Student: The target is DUF3015 domain-containing protein, from Solimonas sp. K1W22B-7.
Target sequence: MLLLAYTPLSMACRYTPNSYVETDLQVRQLTVEGMEQRLALLQSGADTGALSRDESTQAKVQAVFNSQGCTAAQHHNYAARNAKLIADWYAAHVEQQRRRDDIAQRFTFFSNQLSQAAR
Starting nanobody, the first baseline: QVQLVESGGGLVQAGGSLRLSCAASGYTSSIFMMGWFRQAPGKEREGVAAMIISSGVTLYADSVKGRFTISRDKGKNTVYLQMDSLKPEDTATYYCAATVYKGSTSLEKQWGQGTQVTVSS

Co-folded model of the target and the binder:
């Protein structure tokens, strides 16, 4: 009888369109929040040592992937291989389309502001 | 437009405390962040503390960390600066500032009139 050890940390990446989209939108939201905080630092003229005391944006994003048993590479590969399926899922889920679009607008805004600040 | 009204400045001895208030009115839904700057005579205006309004995330200058605390009321239209363990070098005019969205493409800063804080030794 072969005994396979139960390890609560051993999970295979098993995206569905729903779980992929939920993960993807969480990651995009965290990314925008990090950009927002970086811009606030530049606008405030204050030293932000307090912000660096918490987890970085990259660490928060990694934790989201880990919670799904997935790597960032597996996440991106799923998107590349399932583009049609994901597009069809969004077509059926208007509220999640709106959420995605809102995050994308904020990303564009803060990206542009950060680019202007770098000049 | 957003209007900012500051209060709470004054004269205090070193080691003492003050609490500044900044009430925002007008088109307050456009506020990205609120915070405090200070300017001592002959020096450049410098950032002291700030808050991103949507998330409540706070930022502090190193010179005030652990002594000053920025907070807000439940309505999110008034921010406070609790200043503890005050030092003579904290003497300055303190300005409330709001960074506001201007249309869909830019940010603009709005300033209060300033309130004097004087810390005697």
């Amino acid at each position: 009888m072969l005994l396979l050890a139960y390890t609560p940390l051993s999970m295979a990446c098993r995206y569905t369109p729903n779980s992929y989209v939920e993960t993807d939108l969480q990651v995009r939201q965290l990314t925008v929040e990090g950009m927002e905080q970086r811009l606030a630092l530049l606008q405030s003229g204050a030293d932000t040592g307090a912000l660096s005391r918490d987890e970085s944006t990259q660490a928060k994003v990694q934790a989201v992937f880990n919670s799904q048993g997935c790597t960032a590479a597996q996440h991106h590969n799923y998107a590349a291989r399932n583009a049609k399926l994901i597009a069809d899922w969004y077509a059926a889920h208007v509220e999640q389309q709106r959420r995605r679009d809102d995050i994308a607008q904020r990303f564009t805004f803060f990206s542009n502001q950060l680019s202007q600040a770098a000049r | 437009q957003v209007q900012l009204v500051e209060s709470g400045g004054g004269l205090v001895q070193a080691g003492g405390s003050l609490r500044l208030s900044c009430a925002a009115s007008g088109y307050t839904s456009s506020i990205f962040m609120m915070g405090w700057f200070r300017q001592a005579p002959g020096k450049e205006r410098e950032g002291v503390a700030a808050m991103i309004i949507s998330s409540g995330v706070t930022l502090y200058a190193d010179s005030v960390k652990g002594r000053f605390t920025i907070s807000r009321d439940k309505g999110k239209n008034t921010v406070y600066l609790q200043m503890d363990s005050l030092k003579p070098e904290d003497t300055a005019t303190y300005y409330c500032a709001a960074t506001v969205y201007k249309g869909s493409t830019s940010l603009e800063k709005q300033w209060g009139q300033g309130t004097q804080v004087t810390v005697s030794s």
Structures and binding outcomes alike come from computer prediction here; none is a laboratory measurement. The first candidate is V57L, in CDR2. What does it do?

Tutor: Its predicted affinity falls, so the baseline stays. V57 packs against target Q37, and L57 does the same, while M33 of the binder loses its contact with target S44. Leucine's extra bulk probably gains little beside a polar glutamine.

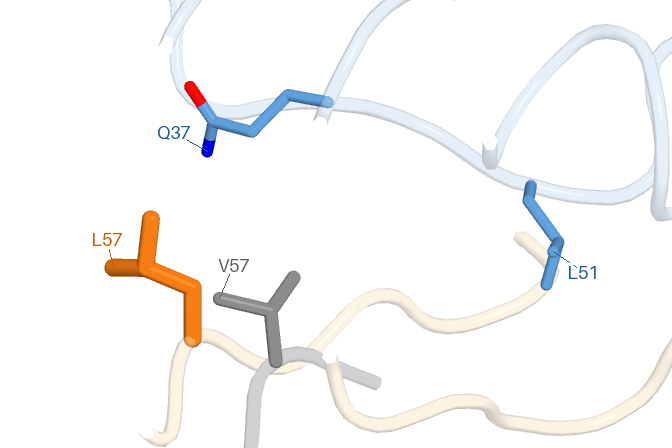
V57L beside target Q37 and L51, with the old side chain gray, the new one orange and the target's residues blue. The close-ups each come from a single predicted structure, whose polar contacts are dashed; the text goes by what most predictions agree on, which may be fewer bonds.

Student: On the same baseline, the next candidate carries V57K, plus Y101N, S106R and L107V in CDR3. What happens?

Tutor: It ranks far worse, and the model finds no dependable placement for it, so its new contacts can't be read. In the baseline, Y101 packs on target F109 and F110, L107 packs on L39 and F109, and S106 only grazes F109 and Q113. Y101N may hurt by swapping an aromatic ring for a small polar group next to two phenylalanines, but four mutations arrive together and none can be singled out.

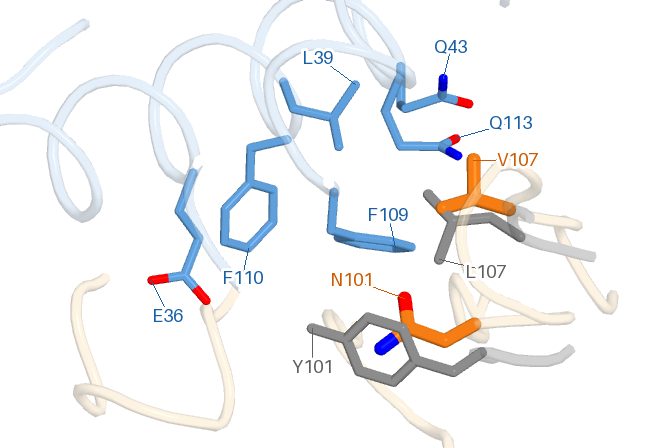
Y101N and L107V, with target residues E36, L39, Q43, F109, F110 and Q113.

Student: What about I52S/V57L/T58I, all in CDR2?

Tutor: Predicted affinity falls again. I52 packs on target E36, Q37 and A40; S52 keeps only a light touch on E36, plausibly because serine is too small and polar to replace isoleucine's greasy surface. L57 still reaches Q37, and position 58 has no lasting contact before or after. F32 gains L39 and S54 gains a hydrogen bond to E36, yet the candidate still loses. V57L also ranks worse alone, so I52S can't take all the blame.

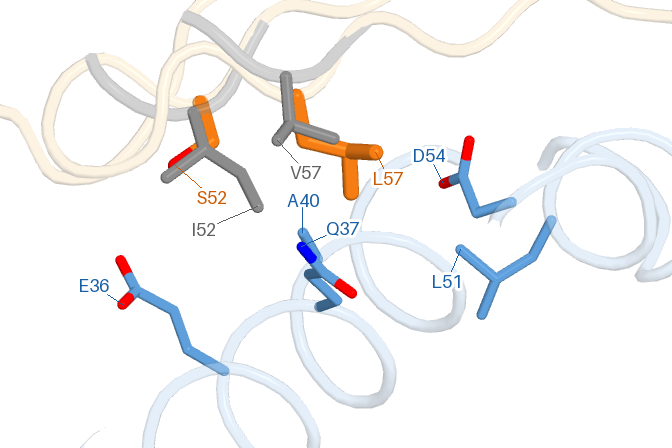
I52S and V57L, with target residues E36, Q37, A40, L51 and D54.

Student: And I52L/V57D/S106H, again on the starting design?

Tutor: That ranks far worse, with no trustworthy pose. What is at stake is I52's packing on E36, Q37 and A40, and V57's on Q37. V57D is a reasonable suspect, since it puts a negative charge in a patch that already holds the target's acidic E36. The trial doesn't separate it from the other two.

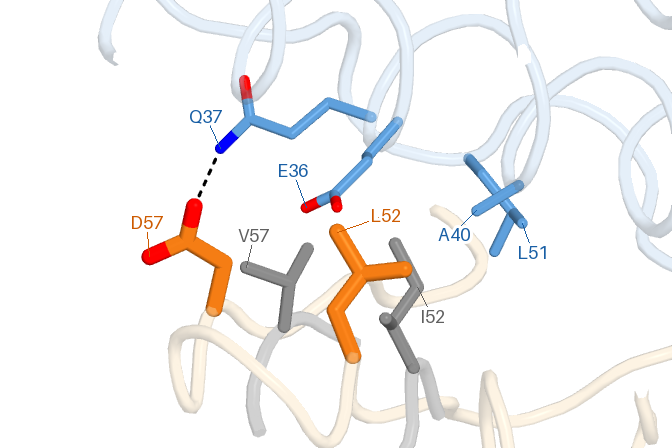
I52L and V57D, with target residues E36, Q37, A40 and L51.

Student: Next is I52V/L59S in CDR2 with T99V/Y101W in CDR3. How does it fare?

Tutor: Predicted affinity drops sharply, and the binding pose is too uncertain to interpret. In the baseline, L59 packs on target A40 and L41, so L59S likely gives up nonpolar contact there. T99 merely brushes Q43. Y101W keeps an aromatic ring, but whether it fits against F109 and F110 can't be told from this combination.

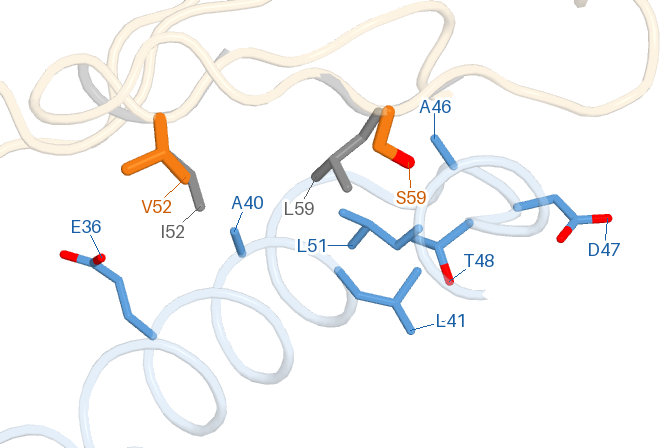
I52V and L59S laid onto the earlier pose, with target residues E36, A40, L41, A46, D47, T48 and L51.

Student: I52V returns in I52V/S104E/K109T. Does this set do any better against the baseline?

Tutor: No, it also ranks far worse, without a reliable pose. The K109 side chain hydrogen-bonds to the backbone of target Q43, and threonine, shorter and uncharged, may not reach. S104 has only a slight touch on F109 to lose. K109T is a plausible culprit, not an isolated one.

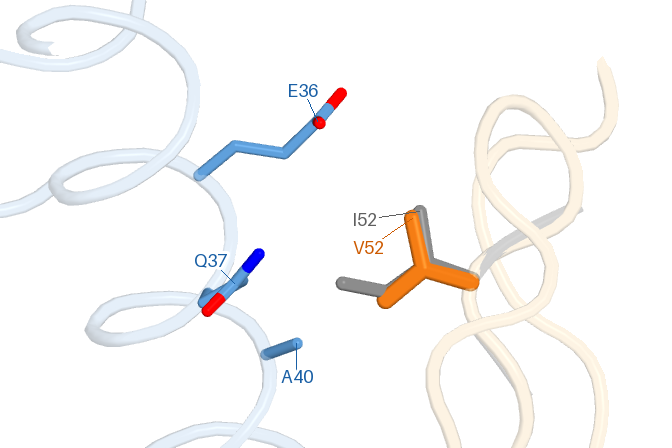
I52V laid onto the earlier pose, with target residues E36, Q37 and A40.

Student: Then F32M in CDR1, I52V in CDR2, and T105I/L107V in CDR3?

Tutor: This one ranks worse, though its pose can be read. M32 holds E36 and A40 and picks up L39 but loses F110. V52 keeps E36 and drops Q37 and A40; V107 keeps F109 and drops L39. The smaller valines probably cover less surface. I105 retains the hydrogen bond to Q113, as it can, because that bond comes from the binder's backbone. New contacts from M33 to Q43, F37 to G45 and S54 to E36 don't rescue the ranking.

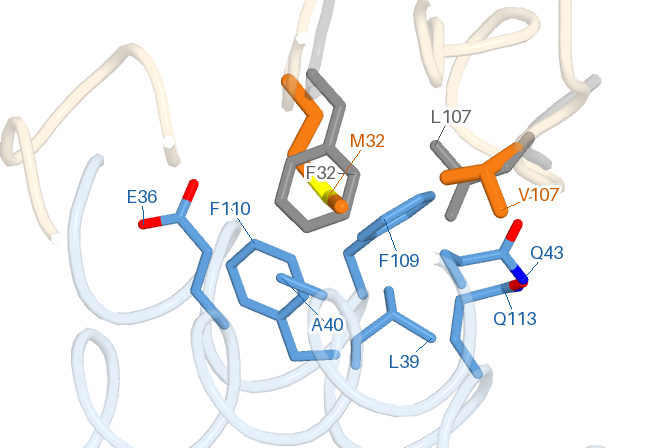
F32M and L107V, with target residues E36, L39, A40, Q43, F109, F110 and Q113.

Student: Still on the starting design, what do M33V, L59F and S106Y do together?

Tutor: Predicted affinity rises, and this becomes the new baseline. F59 keeps A40 and L41 and adds Q37, perhaps because its larger ring covers more of the helix. V33 keeps A40 but loses S44, and Y106 grazes F109 and Q113 just as S106 did. Elsewhere F32 gains L39, F37 gains G45 and T99 gains Q43. L59F has the clearest new contact, but the credit belongs to the set.

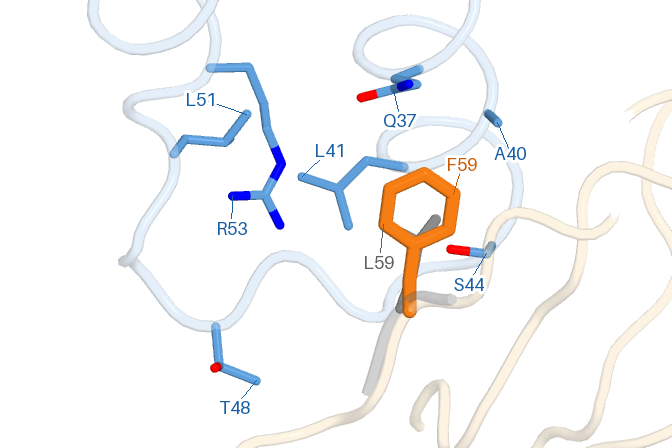
L59F, with target residues Q37, A40, L41, S44, T48, L51 and R53.

Student: On that new baseline, S104R changes a single CDR3 residue. Does the added positive charge matter?

Tutor: Hardly: it ranks about the same, and the baseline is kept. S104 grazes target F109, and R104 grazes both F109 and Q105. A long side chain making only light contact would be expected to change little.

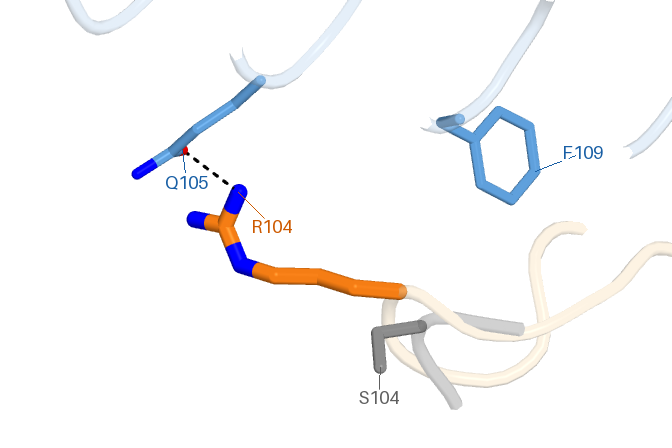
S104R, with target residues Q105 and F109.

Student: What about S54D, T99E and S104T?

Tutor: Predicted affinity falls, and the binder settles in a different pose. D54 forms a salt bridge with target R38 and packs on M35, E99 forms one with R28, and T104 packs on Q105. The baseline instead has S54 lightly touching E36 and T99 packing on Q43. The two acids may be drawn to the target's arginines, but those salt bridges don't make up for what the shifted pose gives up.

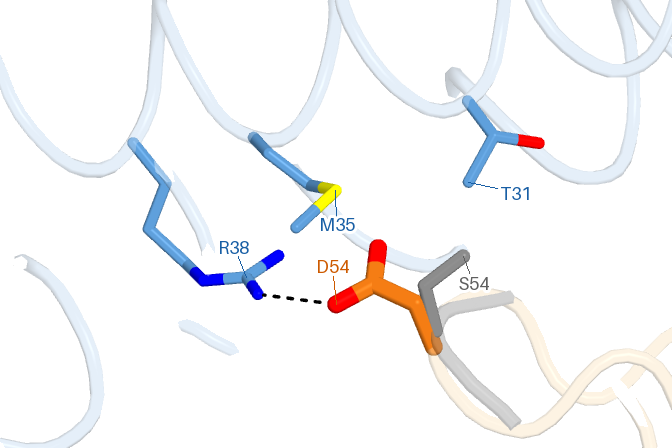
S54D, with the old binder laid onto the new pose and target residues T31, M35 and R38.

Student: And S54E/F59Y/Y101W/Y106L on the same baseline?

Tutor: It ranks far worse, and its placement is unreliable. S54E could set a negative charge close to target E36, which would repel it. F59Y and Y101W both alter aromatic residues that pack on the target, F59 on Q37, A40 and L41, and Y101 on F109. The effects can't be pulled apart.

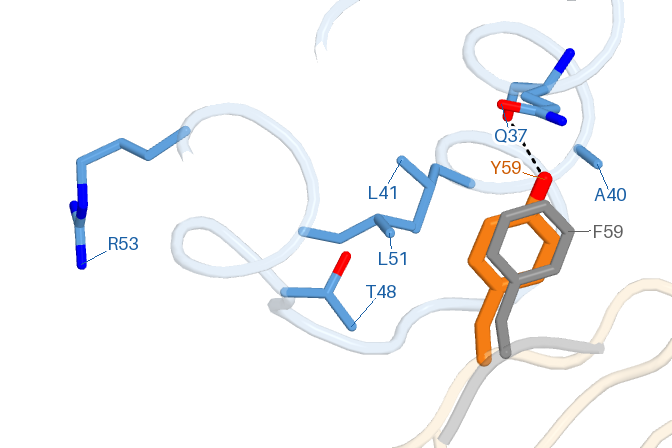
F59Y, with target residues Q37, A40, L41, T48, L51 and R53.

Student: L107T stands alone. What does it show?

Tutor: Predicted affinity falls steeply, and here one mutation is clearly responsible. L107 packs on target L39, Q43, F109 and Q113. T107 keeps just a hydrogen bond to Q43. The likely reason is lost nonpolar surface against L39 and F109, which one polar contact doesn't repay.

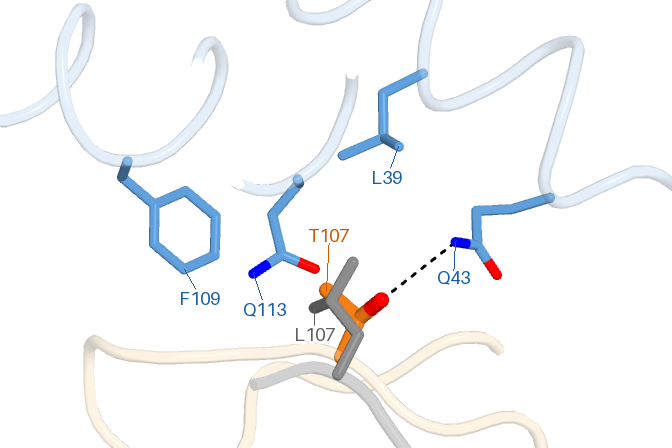
L107T, with target residues L39, Q43, F109 and Q113.

Student: Next, S54F and V57L in CDR2 with S104H in CDR3?

Tutor: The candidate ranks far worse, and the contacts don't explain why the drop is so large. F54 finds no lasting partner on the target, L57 stays on Q37 as V57 did, and H104 touches F109 as lightly as S104. V57L ranked worse alone on the starting design, so it may contribute.

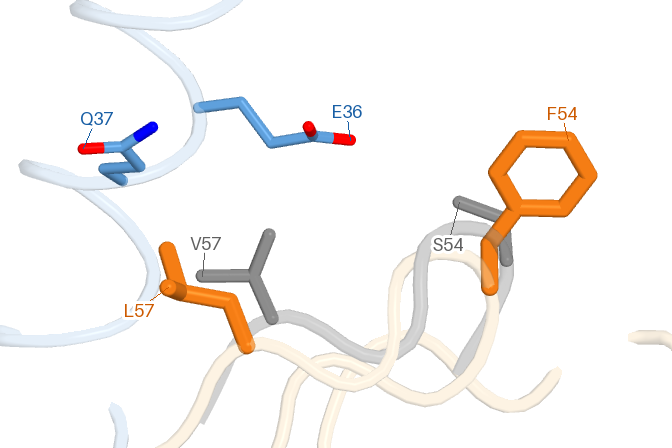
S54F and V57L, with target residues E36 and Q37.

Student: How about F32G/Y101T/S104A/T105N?

Tutor: Predicted affinity falls heavily, with no pose worth reading. F32 packs on E36, L39, A40 and F110, and Y101 on F109. Removing both aromatic rings probably strips away much of the nonpolar contact, though the four mutations aren't tested apart.

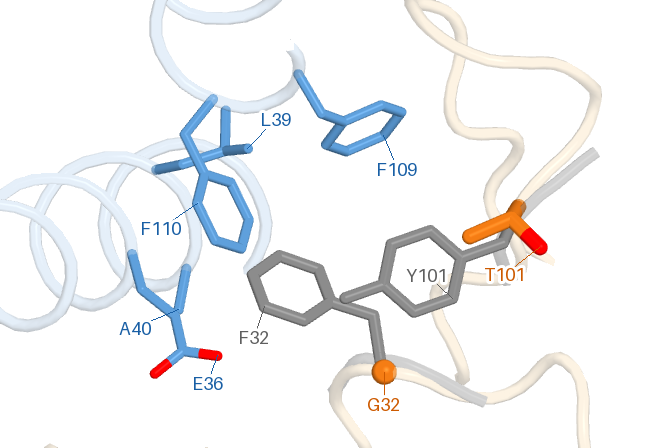
F32G and Y101T laid onto the earlier pose, with target residues E36, L39, A40, F109 and F110.

Student: A50S is another single mutation, in CDR2. Any effect?

Tutor: Almost none; it ranks level with the baseline, which stays. Both A50 and S50 only brush target S44, and L107 loses its contact with Q43. So small a change at a lightly touching position would be expected to matter little.

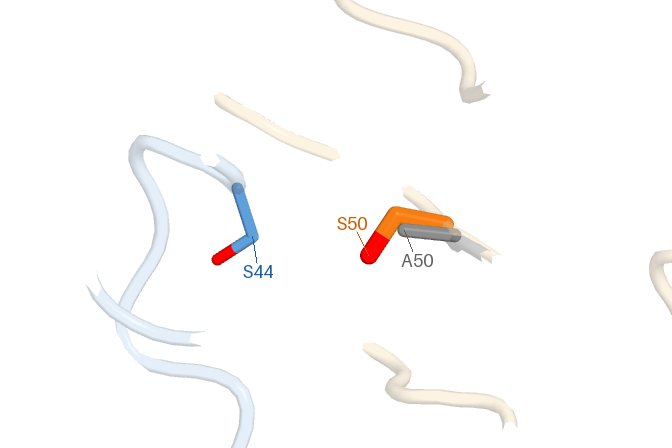
A50S, with target residue S44.

Student: And F32W in CDR1, also alone?

Tutor: It ranks better and becomes the baseline. W32 keeps all of F32's packing, on E36, L39, A40 and F110, and adds a hydrogen bond to E36. Tryptophan pairs a broad aromatic surface with a polar N–H, which plausibly suits a spot that is both greasy and acidic. The gain comes despite lost contacts from V33 to A40, F37 to G45 and T99 to Q43.

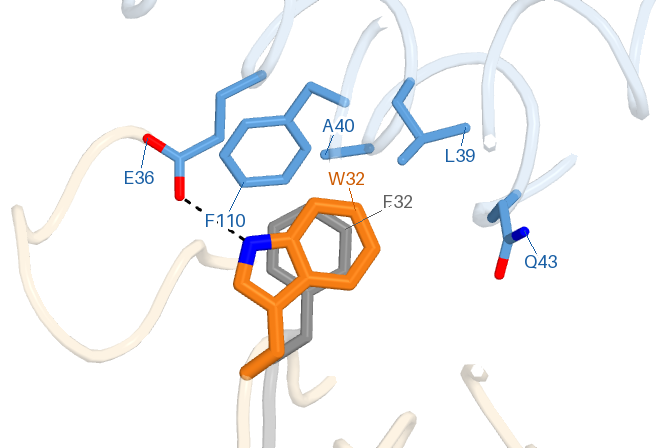
F32W, with target residues E36, L39, A40, Q43 and F110.

Student: With W32 in place, what do V57K, Y101W and L107W do?

Tutor: They rank far worse together, and the model can't settle on a pose. V57 packs on Q37, Y101 on F109, and L107 on F109 and Q113. Two bulky tryptophans may crowd the surface around F109, but that is a guess about a combination.

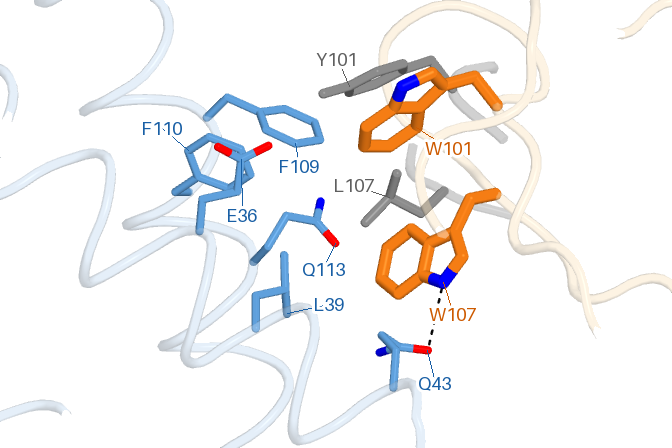
Y101W and L107W, with target residues E36, L39, Q43, F109, F110 and Q113.

Student: And A50S/S104R/Y106S/K109R, on the W32 baseline?

Tutor: Predicted affinity rises, so this replaces the baseline. The listed contacts don't say why: S50 still brushes S44, R104 grazes F109, S106 grazes F109 and Q113, and R109 keeps the side-chain hydrogen bond to the backbone of Q43. A50S and S104R each made little difference alone on the previous baseline, and Y106S restores the starting residue. The gain can't be pinned on any one of the four.

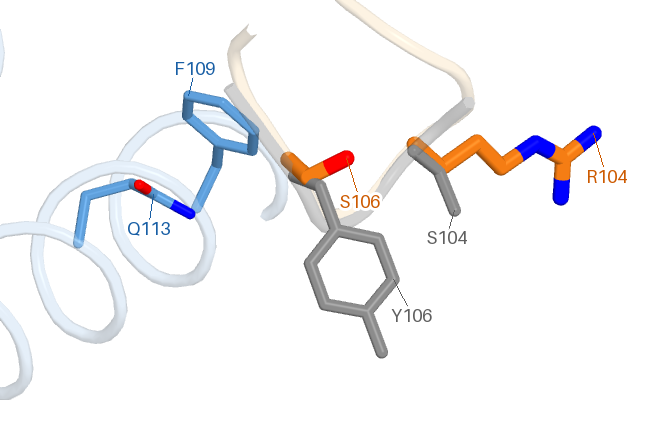
S104R and Y106S, with target residues F109 and Q113.

Student: So which design is the overall best?

Tutor: That same candidate, which ranks far better than the start. It differs by F32W, M33V, A50S, L59F, S104R and K109R.
Final sequence: QVQLVESGGGLVQAGGSLRLSCAASGYTSSIWVMGWFRQAPGKEREGVASMIISSGVTFYADSVKGRFTISRDKGKNTVYLQMDSLKPEDTATYYCAATVYKGRTSLERQWGQGTQVTVSS

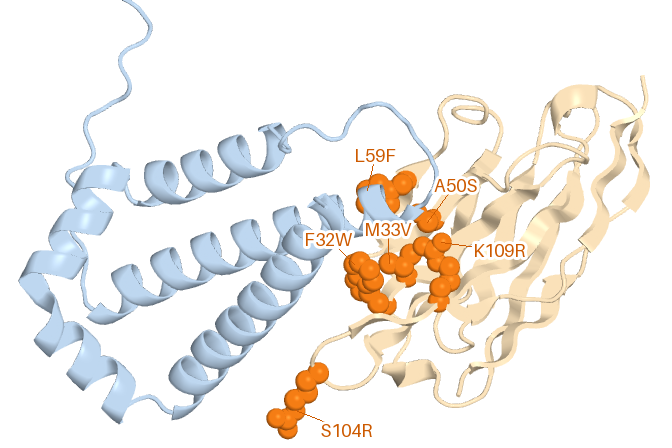
The whole final complex, with the target pale blue, the binder pale orange and the side chains that differ from the start shown as orange spheres.

Student: What does this target want from a binder, then?

Tutor: The predictions favor nonpolar and aromatic side chains against the helix around E36 to L41 and the patch at F109 and F110, with a few polar contacts at the edges. The best-supported lessons are the single mutations: a broad aromatic at 32, where tryptophan beats phenylalanine, and leucine at 107, where threonine costs a great deal. Valine at 57 is also favored over leucine.

Other positions are less certain, because their mutations came in groups. Isoleucine at 52 and tyrosine at 101 look worth keeping, since every candidate that replaced either ranked worse. Phenylalanine at 59 arrived with a gain, while serine and tyrosine there appeared only in losing sets. At 109, a long basic side chain keeps the bond to Q43's backbone. At 105, the backbone makes the bond to Q113, and it survives a change to isoleucine.

Be wary of acids at 54 and 57, close to E36, and of trading nonpolar packing for a lone polar contact. Positions 50 and 104 touch the target only lightly: serine at 50 and arginine at 104 are tolerated, but neither is a proven source of affinity.